The starting design is an antibody Fv that sits against a response regulator from Paenibacillus, possibly a single domain of that protein. Its heavy chain lies along a target strand and the neighbouring helices, while its light chain mainly covers a helix and reaches a nearby loop. All structures and outcomes described here are computed, and none is a laboratory measurement.

Target sequence: MIKAYLLDANERDIKHLAQLLGLIGGISVIGKSTHPFDVIKSVGLLQPDVLFLDVQLPGMQGLIVAEQVREQYPAVQIVVVTESKNYALWAFDQQMVDYVLKPFDQVRLKQAMQRLRARLSIKGS

Starting design: VH: QVQLVQSGAEVKKPGASVKVSCKASGYTFLFFYINWMRQAPGQGLEWMGWIDPVQGITTYADKFQGRVTFTLDTSISTAYMELSRLRSDDTAVYYCAREDSEKAQGTFAYWGQGTLVTVSS VL: DVVMTQSPLSLPVTLGQPASISCRSSQSLLPYGGFNPLHWYLQKPGQSPQLLIYLASNRYSGVPDRFSGSGSGTDFTLKISRVEAEDVGVYYCMQSIGGPDTFGQGTKLEIK

Predicted complex (target, then binder):
Amino acid sequence: MIKAYLLDANERDIKHLAQLLGLIGGISVIGKSTHPFDVIKSVGLLQPDVLFLDVQLPGMQGLIVAEQVREQYPAVQIVVVTESKNYALWAFDQQMVDYVLKPFDQVRLKQAMQRLRARLSIKGS
Amino acid sequence: QVQLVQSGAEVKKPGASVKVSCKASGYTFLFFYINWMRQAPGQGLEWMGWIDPVQGITTYADKFQGRVTFTLDTSISTAYMELSRLRSDDTAVYYCAREDSEKAQGTFAYWGQGTLVTVSS
Amino acid sequence: DVVMTQSPLSLPVTLGQPASISCRSSQSLLPYGGFNPLHWYLQKPGQSPQLLIYLASNRYSGVPDRFSGSGSGTDFTLKISRVEAEDVGVYYCMQSIGGPDTFGQGTKLEIK
């Protein structure tokens, strides 16, 4: 069972993503937040396998959180879920699992989950 | 197995406060928000808000903003709901609930047994 | 807030007969992704609510297959194919699209 943490300033988008992950299955949502400031502490305490992250937080806080997670918790995988196309190259350079544009459907999210499972399979030896 | 066990029934006078406890077991307390609902006699269910047990961040329904406070004691895996300046229309059964984390995400799959709070003069 | 309206509010049913409960939302519950965050609960006499159906049509674990849910957008239905004595109680729909979660008024099912 993959343990997921969700970060998105939009509560409706968090609920939508959590519900879609439940429909896909094999994932347990063990934390969610609309607030970036304590996410590093939450990741350390909860030890998720994956962070689902909207990078469009005020003041580039999404990018900052993503880079801090990569640095402090390199085993935690990151899937970007966002409306902006502008950060795709950055996400590639940060070796994110996937970059999912809003709005998205089950097919697109299953694709991201397939990439996630492949990444975790290699690292969970 | 997931269990939420609430404190016993309370009788209060108008203007007083009440604090209902919800002790969680069978899961990692920090992983899930605790939601609070109430149900007045002969009435339907009403969502009051939630608390994030990691960050202590709360969301209150507008109707209760300013009168309700959610708190935690993580050392004993317990959530609390305090409702102040009670009035007779606060007479209700109060429930804590946890969301499902897998199949039925966003639903209240686990409920406490309820705590009757009676407000009468 | 999204207002959920159930009908009927009182539903006397003969044992072994079908029952149907309607739930209508004040705004569409169909977000992107093509699913409906509409759920059904049963509150048996003297008990806490229990989840029956999630996301309009999915039975929760341990729920008998005589219960089914359907609908989309603003109009949703819970059906019981053959009512049993243990089905007595109050049925609530709930939406969880975002913002405050809201419940319908409840439908009291009784055996007549």

Numbering is sequential along each chain, and binder residues are marked heavy or light. Each variant is built on and compared with the template, the best design so far, which is initially the starting design.

Light Y32K likely makes the Fv a far looser binder than the template. In CDR-L1, the tyrosine packs against target H16, P103 and F104, hydrogen-bonds to D13, and bonds through its backbone to H16. The lysine variant has no reliable predicted pose, which suggests that a flexible, charged chain cannot replace the ring.

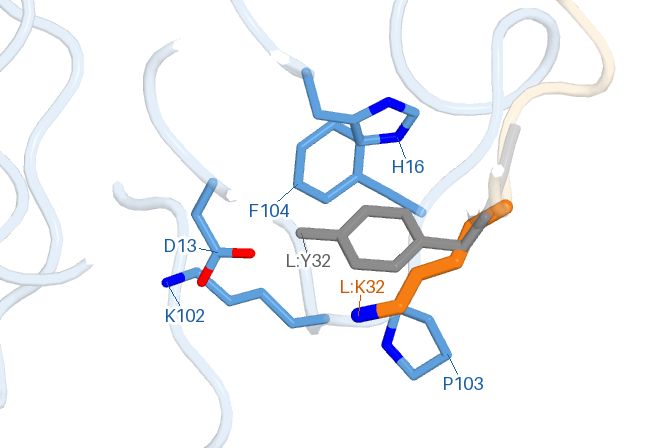
Light Y32K, with the old side chain in gray, the new one in orange, and target D13, H16, P103 and F104 in blue. In every panel, a dashed line is a polar contact in that particular model; the text goes by what most predictions agree on, which may be fewer bonds.

Heavy Q55Y leaves the Fv a much weaker predicted binder. This CDR-H2 glutamine rests against target D38 and hydrogen-bonds to S42, both helical residues. With tyrosine, the Fv cannot be placed with confidence, perhaps because the ring is too large for this polar site.

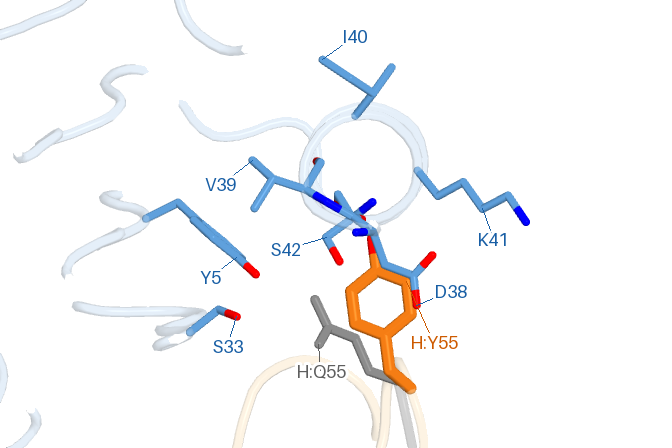
Heavy Q55Y, overlaid on the template pose, near target D38, K41 and S42.

With heavy I57R, the Fv likely ranks far above the template as a binder. The CDR-H2 isoleucine has no consistent target contact, whereas arginine packs against target H35 and forms a salt bridge with D38. Heavy Q55 also gains a hydrogen bond to the backbone of target D38, and heavy S101 switches its bond from target V29 to S28. Heavy D52 now lies close to the like-charged target D38, a repulsion that the arginine may offset. This variant becomes the template.

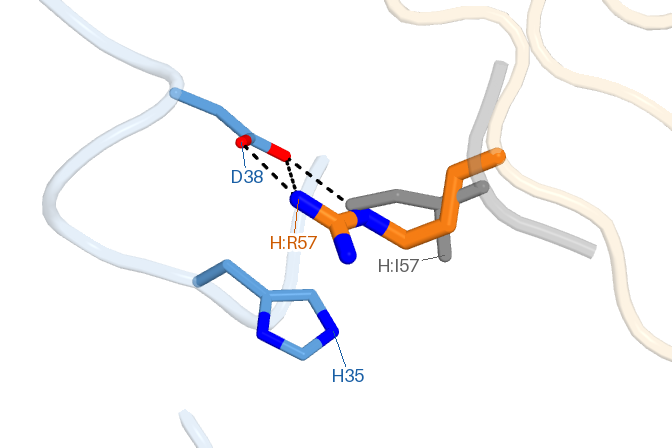
Heavy I57R beside target H35 and D38.

For light L55Q, the predicted change in binding is negligible. The CDR-L2 leucine lies against target Q19 and L23. Glutamine keeps the L23 contact and hydrogen-bonds to the Q19 backbone, while a bond from light Q27 to target R12 disappears. These changes may balance out, and the template keeps leucine.

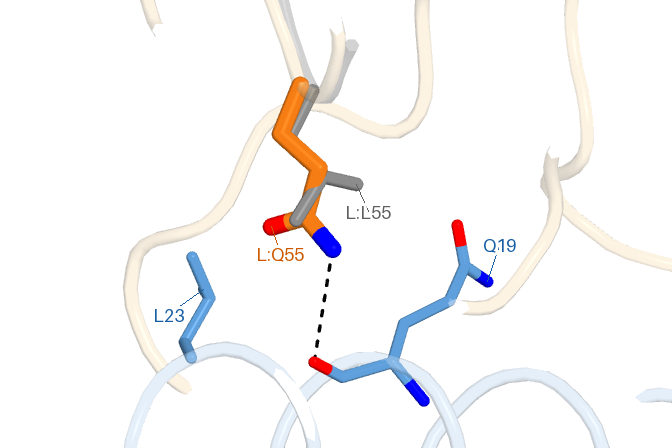
Light L55Q beside target Q19 and L23.

As a result of heavy Q105W, predicted affinity falls. The CDR-H3 glutamine packs against target A18 and V29, and tryptophan extends this to K15 and K32. Contacts shift around heavy S101 and E102, and light Q27 and Y32 lose hydrogen bonds to target R12 and D13, respectively. The bulky ring may strain the fit, although the contacts do not clearly explain the decline.

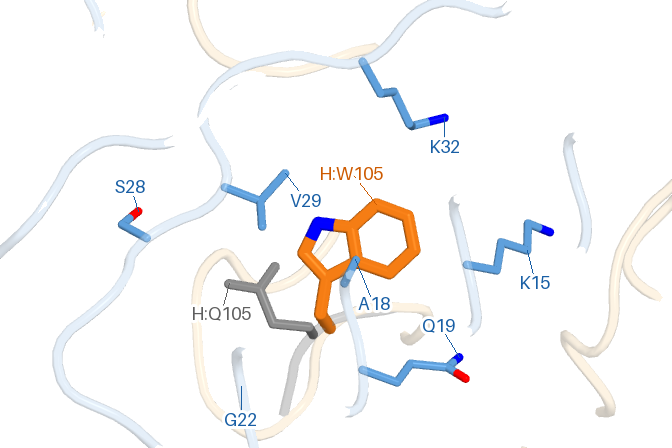
Heavy Q105W among target K15, A18, V29 and K32.

Light P31Q likely makes the Fv a tighter binder than the template. Both residues pack against target H16 from CDR-L1, so the benefit may be indirect, perhaps from a loop freed of proline's constraint. Heavy Q105 and light P37 gain contact with target Q19, and heavy S101 regains its backbone bond to target V29. The bonds from light Q27 to target R12 and light Y32 to target D13 are lost here too, so neither appears essential. The substitution is carried forward.

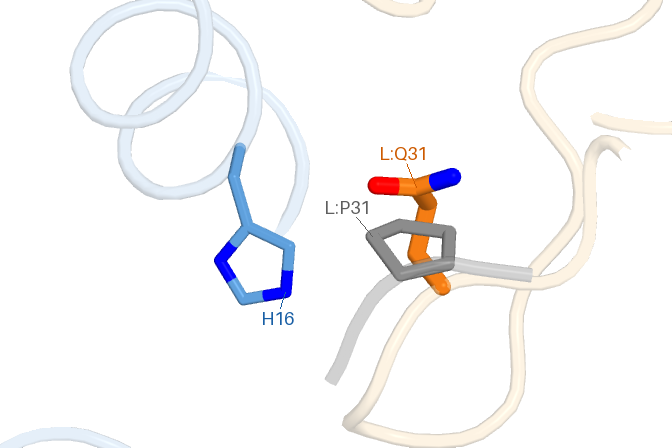
Light P31Q beside target H16.

Light P37H is predicted to leave the Fv a far weaker binder. This CDR-L1 proline sits against target Q19, and the histidine variant yields no dependable pose. The larger ring may crowd the target helix, or the loop may need proline's rigidity at this point.

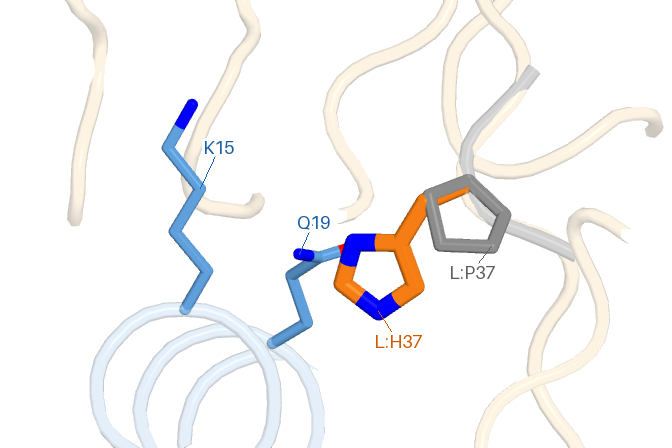
Light P37H, overlaid on the template pose, near target K15 and Q19.

With heavy E102L, the Fv likely ranks far below the template as a binder. The CDR-H3 glutamate touches target M1, and with leucine the binding pose becomes uncertain. That modest contact does not account for so large a loss, although a polar residue may suit this loop position better.

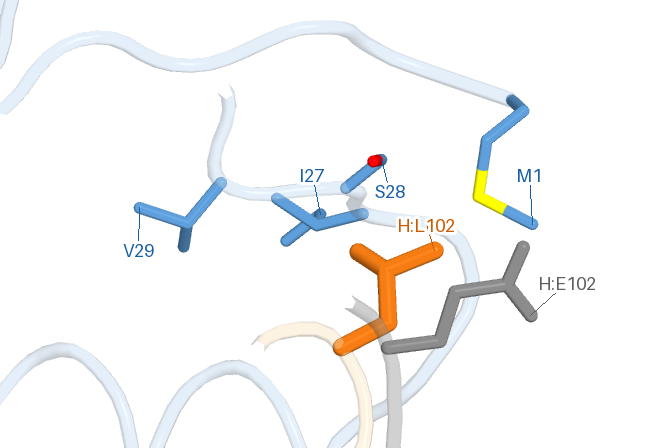
Heavy E102L, overlaid on the template pose, near target M1, I27, S28 and V29.

For light F35N, the predicted change in binding is a large decrease. The CDR-L1 phenylalanine covers target H16, Q19, L20 and L23 along one helix face. Asparagine makes no lasting contact, and the Fv adopts a different pose. The ring probably serves as a hydrophobic anchor that a small amide cannot provide.

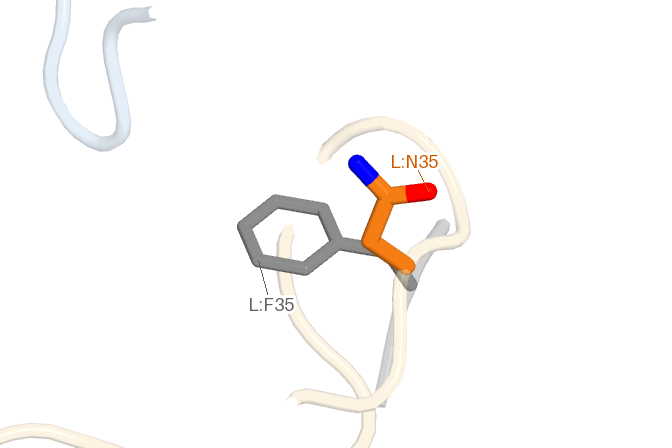
Light F35N, with the template binder overlaid on the new pose and no target residue near enough to draw.

As a result of heavy L30T, much predicted affinity is lost. The CDR-H1 leucine only grazes target I30 and L46, yet the threonine variant has no well-defined pose. The contacts alone do not explain this, but leucine may help shape the loop that presents heavy F31 to the same hydrophobic patch.

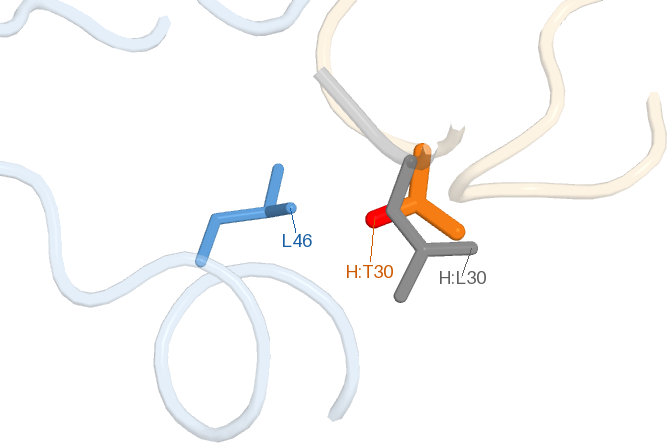
Heavy L30T, overlaid on the template pose, near target L46.

Heavy S101L likely makes the Fv a much looser binder than the template. The CDR-H3 serine pairs backbone to backbone with V29 in the target strand. Leucine has the same backbone groups, but its variant cannot be positioned reliably, suggesting that this close approach leaves little room for a larger side chain.

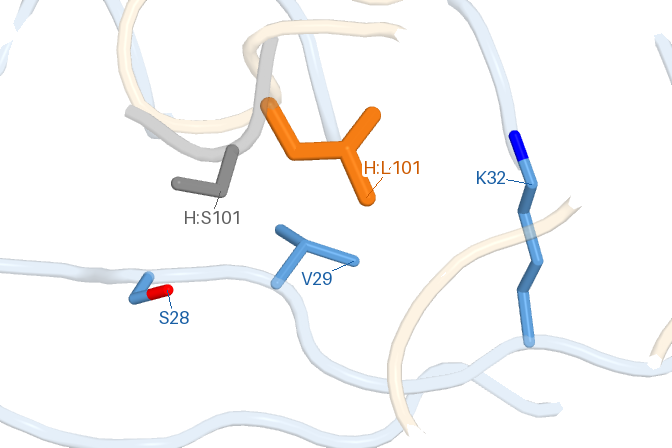
Heavy S101L, overlaid on the template pose, near target S28, V29 and K32.

Light G98E leaves the Fv a weaker predicted binder. Both glycine and glutamate merely brush target R12 and K15 from CDR-L3, so the added charge forms no salt bridge. Heavy F31 gains contact with target K3 and light Q31 with target R12, but packing is lost between heavy Y33 and target K32, heavy V54 and target K41, and light F35 and target Q19. Replacing the glycine may shift the Fv into a poorer fit.

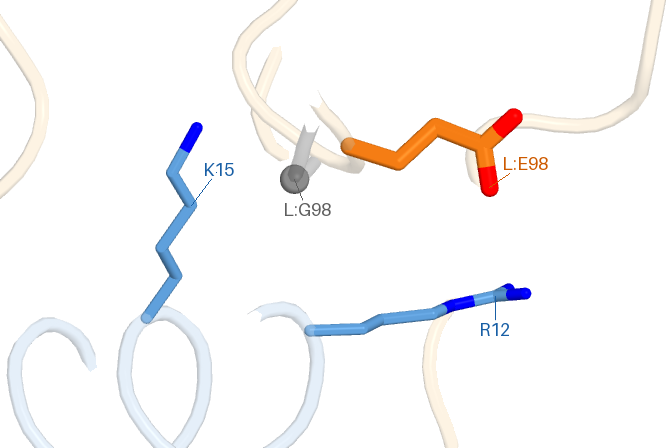
Light G98E near target R12 and K15.

With light G99D, the Fv likely ranks above the template as a binder. This next CDR-L3 glycine has only marginal contact with target E11 and K15. Aspartate forms a salt bridge with K15, packs against E11 and hydrogen-bonds to it through its own backbone. Heavy R57 also gains a hydrogen bond to target H35, while heavy V54 loses contact with target K41. The gains appear to outweigh the like charge of target E11, and the substitution joins the template.

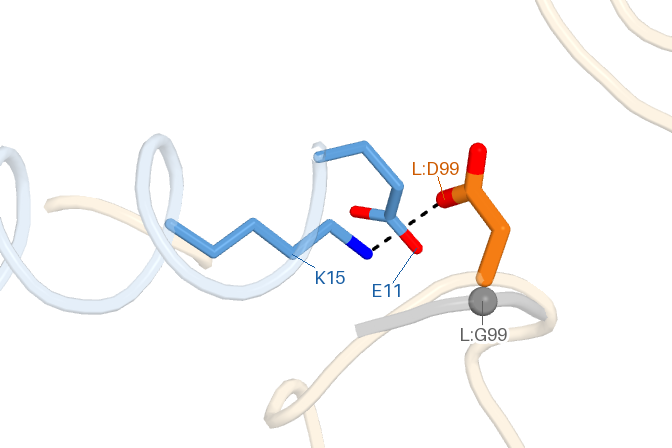
Light G99D beside target E11 and K15.

For light D101E, essentially no change in binding is predicted. Either acid forms a salt bridge from CDR-L3 to target K15, whose flexible side chain probably accommodates the difference in length. The template keeps aspartate.

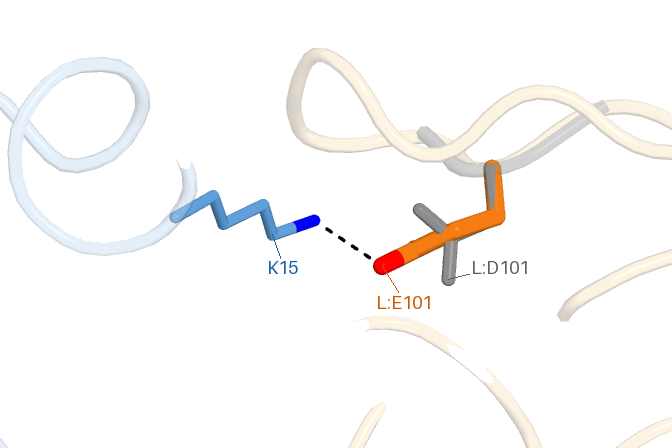
Light D101E beside target K15.

The best design of the series is heavy I57R + light P31Q + light G99D. It ranks far above the starting design as a predicted binder, and its interface is modelled with confidence.

Final design: VH: QVQLVQSGAEVKKPGASVKVSCKASGYTFLFFYINWMRQAPGQGLEWMGWIDPVQGRTTYADKFQGRVTFTLDTSISTAYMELSRLRSDDTAVYYCAREDSEKAQGTFAYWGQGTLVTVSS VL: DVVMTQSPLSLPVTLGQPASISCRSSQSLLQYGGFNPLHWYLQKPGQSPQLLIYLASNRYSGVPDRFSGSGSGTDFTLKISRVEAEDVGVYYCMQSIGDPDTFGQGTKLEIK

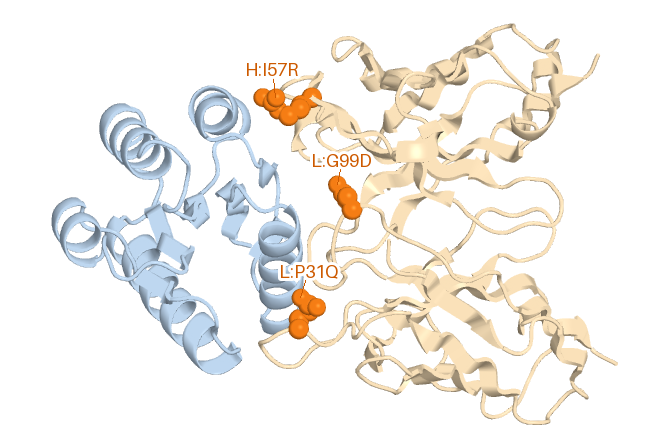
The final complex, with the target in pale blue, the binder in pale orange, and the side chains of heavy R57, light Q31 and light D99 as orange spheres.

The predictions favor a binder that combines aromatic anchors with charges able to reach a partner. The rings belong at light 32, against target H16, P103 and F104, and at light 35, on the helix face bearing target L20 and L23. Arginine at heavy 57 pairs with target D38, while aspartate at light 99 and either acid at light 101 pair with target K15. Glutamine is preferred to tyrosine at heavy 55, to tryptophan at heavy 105 and to proline at light 31, whereas light 55 accepts leucine or glutamine. Heavy F31 on target I30 and L46, and heavy Y33 and E99 on target K32, also form part of the modelled interface, although no variant tests them.

The predictions disfavor added bulk at close contacts, including heavy S101 and light P37, and an unpaired acid in place of light G98. They also favor keeping heavy L30 and E102, where sparse contact with the target does not mean that substitution is tolerated.